Mutating a nanobody against TonB

The target was the protein TonB from Methylobacterium, with this sequence: MSSRLLTHGTVLLGLLLVPWPAQARTGVTPAVRNWLSALVTRIDAVDRTDRRGETRGAAGTVVVRVAIAPDGSVRQAEIESSSGSPGLDRRALRAVRGASPFKPPPAELLAETGVADLSVPVQFGP

The starting nanobody, numbered sequentially like the target and not by an antibody scheme, was: QVQLVESGGGLVQVGGSLRLSCVVSGSDFKNNVVGWYRQAPGKRREMVADIFPGNLAVYAGSVKGRFTISRDNAKKTSYLQMNNVKPEDTGVYYCRLDADYDYWGQGTQVTVSS

Here is the predicted structure of the unmutated complex.
Amino acid sequence: MSSRLLTHGTVLLGLLLVPWPAQARTGVTPAVRNWLSALVTRIDAVDRTDRRGETRGAAGTVVVRVAIAPDGSVRQAEIESSSGSPGLDRRALRAVRGASPFKPPPAELLAETGVADLSVPVQFGP
Amino acid sequence: QVQLVESGGGLVQVGGSLRLSCVVSGSDFKNNVVGWYRQAPGKRREMVADIFPGNLAVYAGSVKGRFTISRDNAKKTSYLQMNNVKPEDTGVYYCRLDADYDYWGQGTQVTVSS
């Protein structure tokens, strides 16, 4: 099953679906995969309701580095990789920040520091 | 037939940077989760970072903000950029491919010296 990325105007944030077999894996658990899927869906939903449509039709990918607290609130969100478009960069940050709060992160992502640390690609256009 | 080969390990000073590479052969790669794990002597192997198809990535709390995982699907290669390294980053770093099975490389040693 190919994973998908959610994008605004098209869908592109990829999550690899774990095959149905109950394989013993030493990787990211189903709880983390489900939480990531919900996170991506919420960011996309927030962006679709954004009334600043001046970047409509523009294409690019913005990577946002985000820290999420145990209560699901965004503690930090910064551009890790710019699309090259300040408008798309701002739109990506608004979508990520506006999606706060997320569902509480699974405990395994909070170990040691008390925050979940992610790189989230936000893709716009085709 | 699936093979993973890590490289780029070595000695690095505290506060320094190092870039690890994992070249994958025998798989489609672009549709797989790729991960970096590490194991210090006497400790369990622990997740450092995973990157999904489409480049969403998650990180262990112990490396928050200091490491970045990336992938190049054309070269079937994953990278781990390690910045501002600390003594606790010392260990053997393994690349993992999450396909039909878990595939592991042989590991590359990273030693952080003061």

Every structure and outcome here was computed, so the effects are plausible predictions that no experiment has checked.

We began with G54→V in the binder's CDR2, and the predicted verdict on binding was unfavorable. Glycine had grazed the target's G14 and P121, while valine grazed only P121. Such light contacts explained little, though the loop may have needed glycine's flexibility.

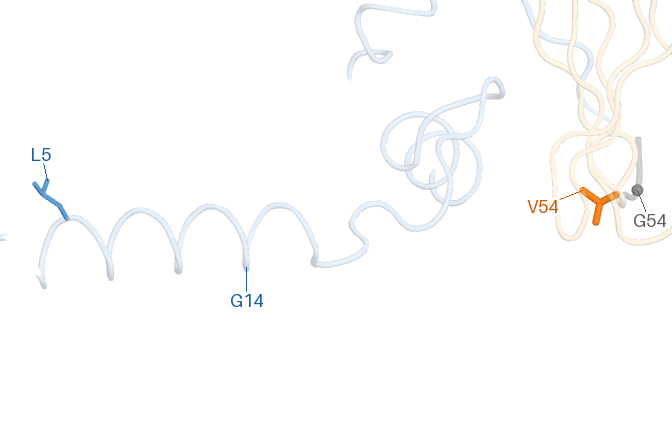
The binder's G54→V near target L5 and G14, with the old side chain gray, the new one orange and target residues blue. Here and below, any dashes link polar atoms that lie close in one sampled model; the text counts only contacts that most of the models share.

Next came A57→V, also in CDR2, and its computed effect on binding was strongly unfavorable. Alanine had made a backbone-to-backbone hydrogen bond with S119, on a target strand. With valine, no reliable complex emerged, perhaps because a larger side chain crowded that pairing.

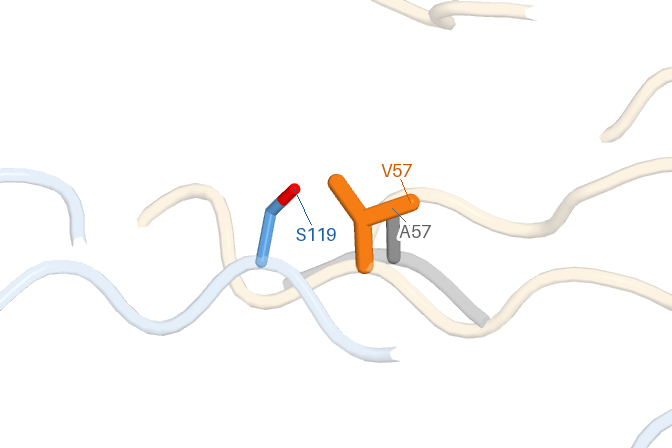
The binder's A57→V beside target S119.

The F52→P variant was set against the incumbent, still the starting design, and its predicted binding was far inferior. This CDR2 phenylalanine had rested against the target's L15, V28, R33 and L36. Proline left the binding mode uncertain, presumably because it removed a broad ring and constrained the backbone.

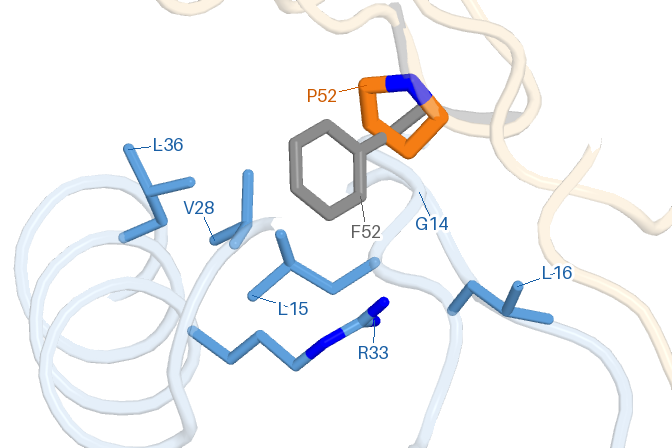
The binder's F52→P, overlaid on the earlier pose, with target V28, R33 and L36.

A57→Q probably impaired binding severely, according to the model. The backbone bond to the target's S119 gave way to an unresolved complex. Glutamine is polar and flexible, so valine's branching seemed less likely to be the problem than sheer size.

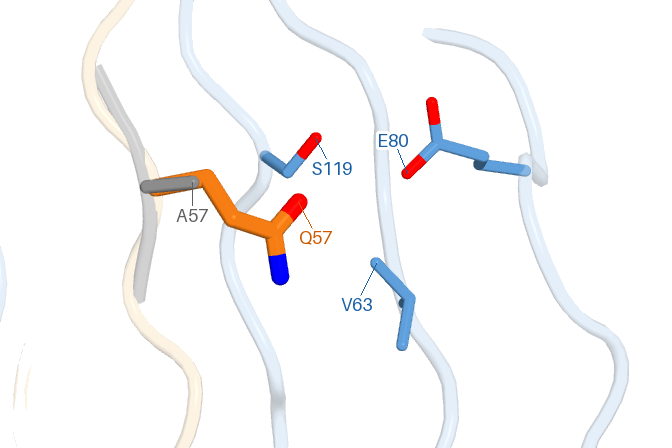
The binder's A57→Q, overlaid on the earlier pose, with target V63, E80 and S119.

With K30→S in the binder's CDR1, predicted binding went up. Neither lysine nor serine kept any lasting hold on the target, so the contacts did not explain the gain. This variant became the incumbent.

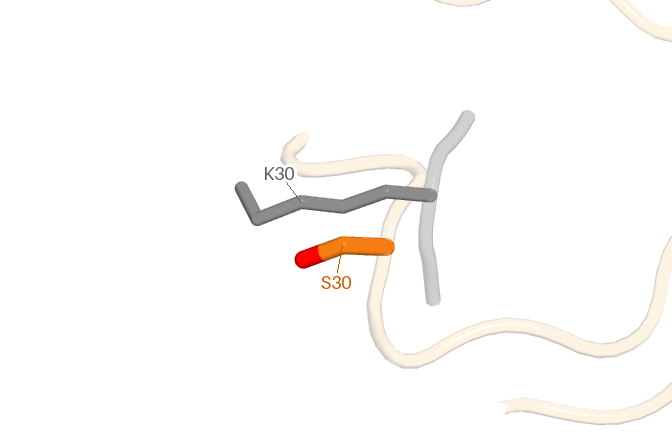
The binder's K30→S, with no target residue near enough to draw.

We swapped in A57→K, and the binder was predicted to end up much weaker. Where alanine had paired with the target's S119, lysine yielded no trustworthy arrangement. A long, charged side chain apparently fitted no better than the uncharged ones.

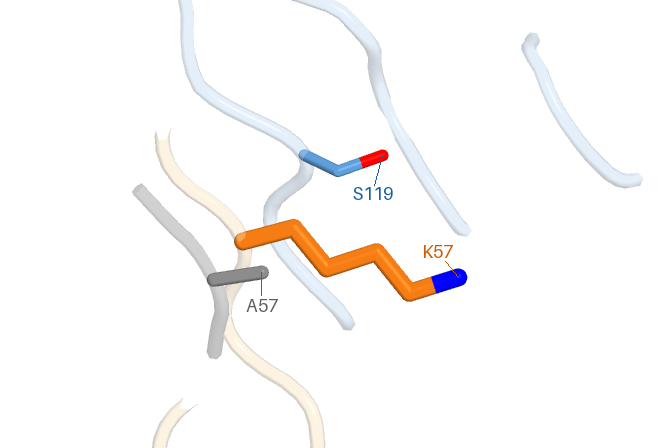
The binder's A57→K beside target S119.

Looking at Y59→M in CDR2, the modelled verdict on binding was heavily unfavorable. Tyrosine had lain against the target's R65, D117 and L118, paired its backbone with D117 and hydrogen-bonded to S119. The methionine variant could not be placed dependably, which suggested that a flexible chain was no substitute for a flat ring with a hydroxyl.

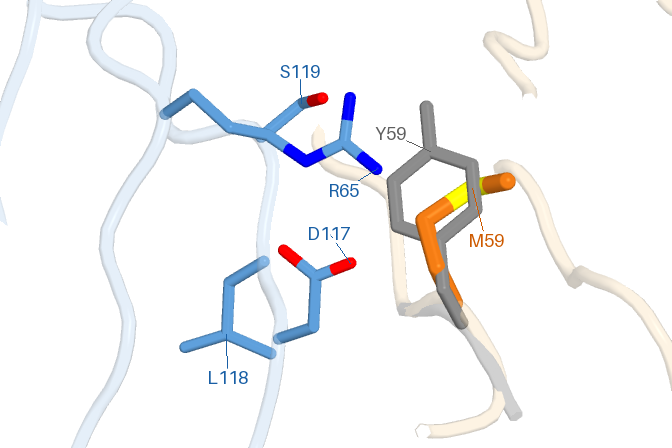
The binder's Y59→M, overlaid on the earlier pose, with target R65, D117, L118 and S119.

For N55→G in CDR2, the predicted effect on binding was favorable. Both residues only brushed the target's S119 and P121, but the binder's framework T68 gained a hydrogen bond to target R65. Glycine tolerates backbone angles that strain other residues, and may have let the loop settle. It joined S30 in the incumbent.

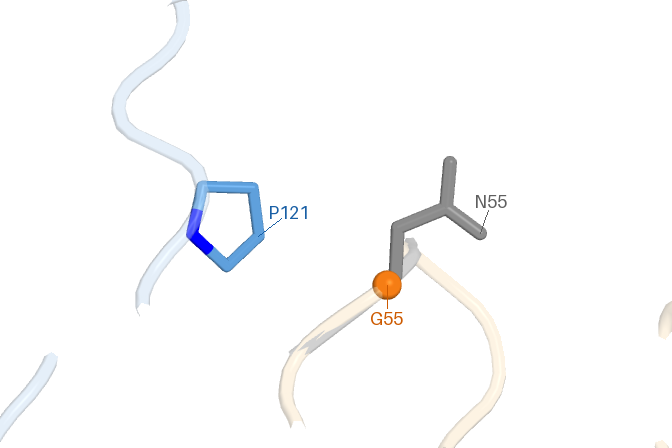
The binder's N55→G near target P121.

When A57→P was compared with the incumbent, its computed binding proved far inferior. Alanine's backbone bond to the target's S119 was replaced by no credible docking. Proline adds bulk and also lacks the amide hydrogen that strand pairing often uses, and either could have mattered.

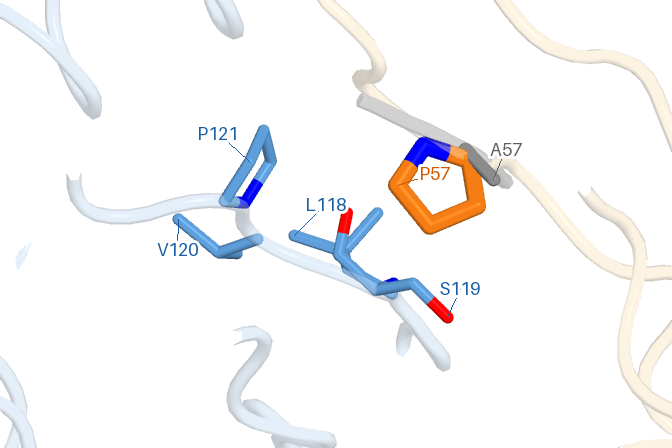
The binder's A57→P, overlaid on the earlier pose, with target L118 through P121.

L56→K, in CDR2, was predicted to impair binding greatly. Leucine had nestled between L36, on a target helix, and P121, on the target strand. With lysine the model found no firm pose, plausibly because a charge is costly to bury between nonpolar groups.

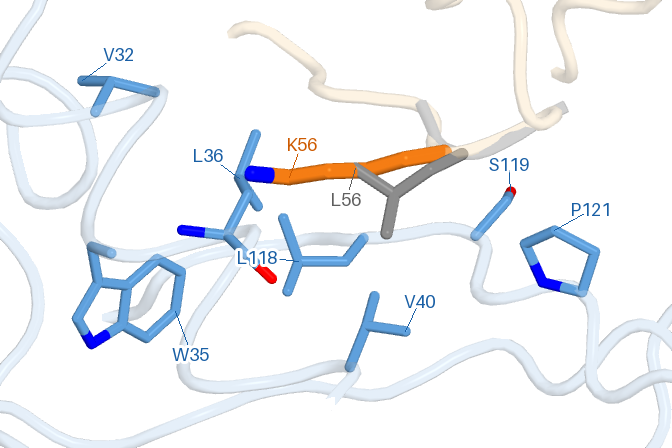
The binder's L56→K, overlaid on the earlier pose, with target L36, V40 and P121.

With Y101→F in the binder's CDR3, predicted binding stayed about flat. Tyrosine had no persistent target contact, and phenylalanine only skimmed the target's R25. The hydroxyl appeared dispensable, and the incumbent stayed.

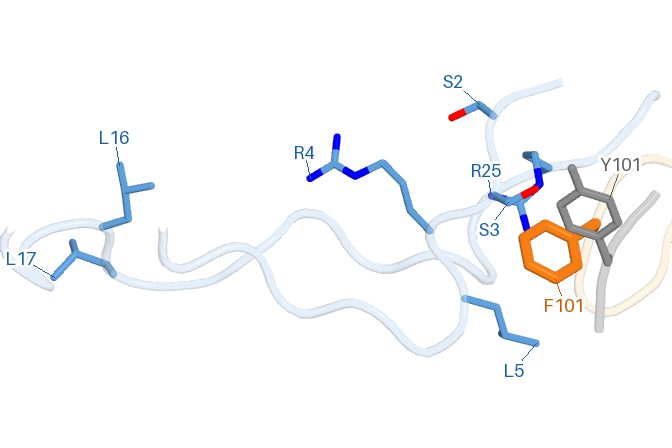
The binder's Y101→F near target L16, L17 and R25.

Swapping in F52→Y gave a binder expected to be weaker. The ring still met the target's V28 and L36 but lost R33, and a new backbone hydrogen bond from binder D100 to target R25 did not compensate. The added hydroxyl may have sat poorly on this largely nonpolar patch.

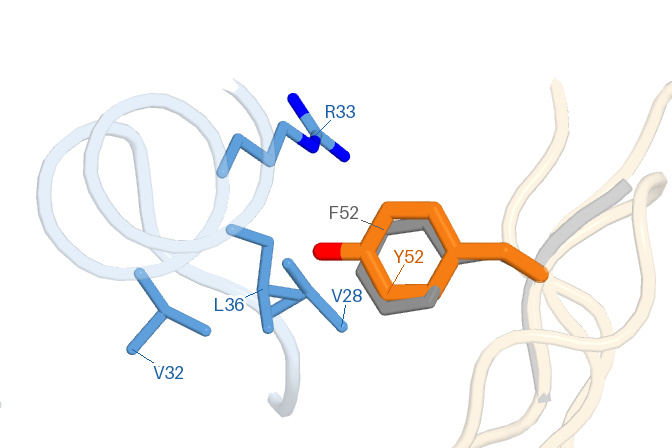
The binder's F52→Y with target V28, V32, R33 and L36.

On L56→N, the computed verdict for binding was sharply unfavorable. Leucine's packing against the target's L36 and P121 gave way to an ill-defined complex. Asparagine is neutral and close to leucine in size, so polarity itself looked like the difficulty.

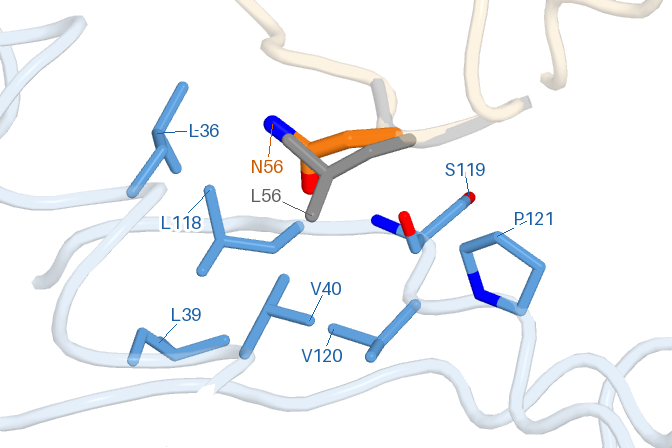
The binder's L56→N, overlaid on the earlier pose, with target L36, V40 and P121.

Then came Y101→R, whose modelled effect on binding was favorable. Tyrosine had stayed clear of the target, and arginine merely grazed its R25, as phenylalanine had. Binder D102 gained a hydrogen bond to the backbone of target T26, while binder D50 lost contact with target V28. The benefit may therefore have been indirect, through how CDR3 sat. The incumbent now carried R101 as well.

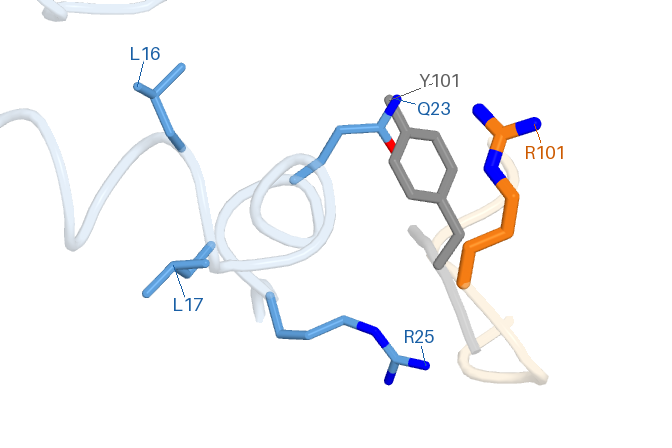
The binder's Y101→R near target L16, L17, Q23 and R25.

The L56→D variant was measured up against this incumbent in the model, and its predicted binding was far inferior. Leucine by now touched the target's V120 as well as L36 and P121, whereas aspartate produced no convincing complex. This site seemed to reject either charge.

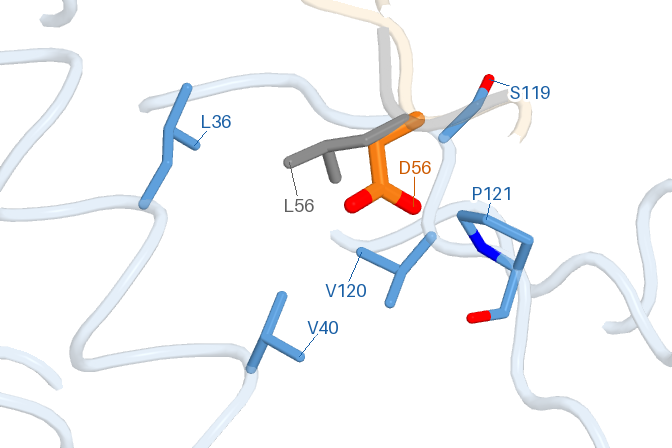
The binder's L56→D, overlaid on the earlier pose, with target L36, V120 and P121.

G55→A probably impaired binding, by the model's account. Alanine brushed the target's S119 and P121 just as glycine had, but the binder's neighboring L56 lost touch with target V120. Since glycine had also beaten asparagine, this bend in the loop apparently did best without a side chain.

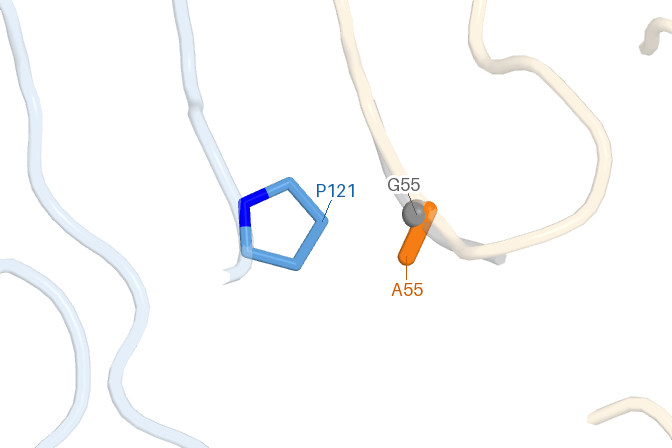
The binder's G55→A near target P121.

With L56→V on the binder, computed binding was roughly level. Valine kept the target's L36 and P121 but not V120. Hydrogen bonds from binder T68 to target R65 and from binder D102 to target T26 disappeared, and binder R96 approached the like-charged target R25. Staying nonpolar seemed to matter more than those details. The incumbent kept leucine.

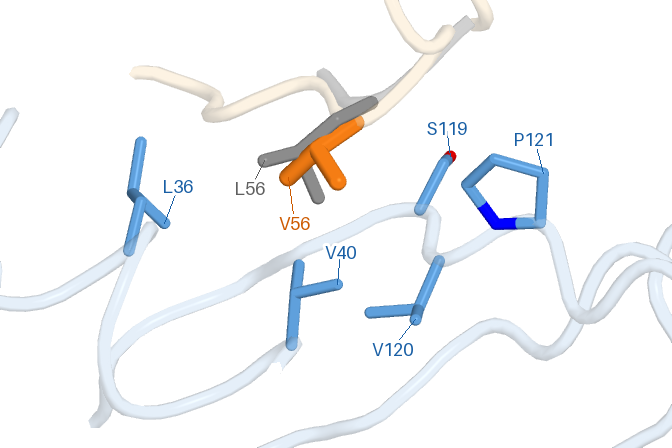
The binder's L56→V with target L36, V120 and P121.

We swapped in V58→Y, in CDR2, and the binder was predicted to be much weaker. Valine had tucked against the target's L36, L109 and L118. The tyrosine variant docked differently, with that residue hydrogen-bonding to target S82 and D89 and resting on P86. The ring was probably too large for the original hydrophobic niche.

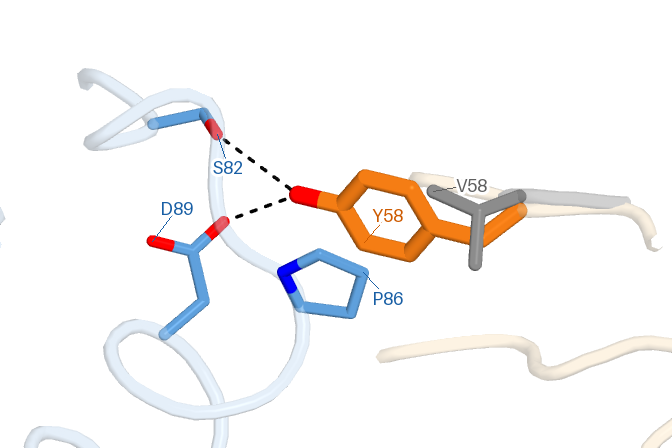
The binder's V58→Y, with the old binder laid onto the new pose, near target S82, P86 and D89.

The best design overall combined K30→S, N55→G and Y101→R. It was predicted to bind far better than the start, with a confidently modelled interface, although none of the three new residues gripped the target directly.

Its sequence was: QVQLVESGGGLVQVGGSLRLSCVVSGSDFSNNVVGWYRQAPGKRREMVADIFPGGLAVYAGSVKGRFTISRDNAKKTSYLQMNNVKPEDTGVYYCRLDADRDYWGQGTQVTVSS

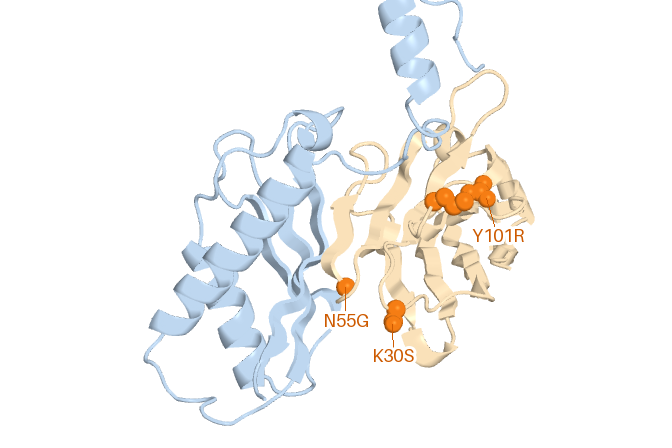
The whole final complex, with the target pale blue, the binder pale orange and the side chains changed from the start as orange spheres.

So what did this target want? The predictions favored a CDR2 lying along the target's D117 to P121 strand, with the backbones of binder A57 and Y59 paired to target S119 and D117. Alanine was preferred to everything tried at binder position 57, and tyrosine to methionine at 59. Around the target's L36, they favored nonpolar binder side chains of the right size: phenylalanine at 52, leucine or valine at 56, and valine at 58. Glycine suited binder positions 54 and 55, while serine at 30 and arginine at 101 helped for less clear reasons.

Other modelled contacts were never tested by mutation. The binder's S62, K64, G65, F67 and T68 extended the interface across the target's E112, D117 and R65. Binder D98 formed salt bridges with target R25 and R33, and binder Y37, R96, D102 and W104 gathered around target T26.

What the predictions advised against in the binder was polarity or charge at 56, extra bulk at 57 or 58, proline at 52 or 57, a hydroxyl on the ring at 52, and giving up either glycine in that stretch of CDR2.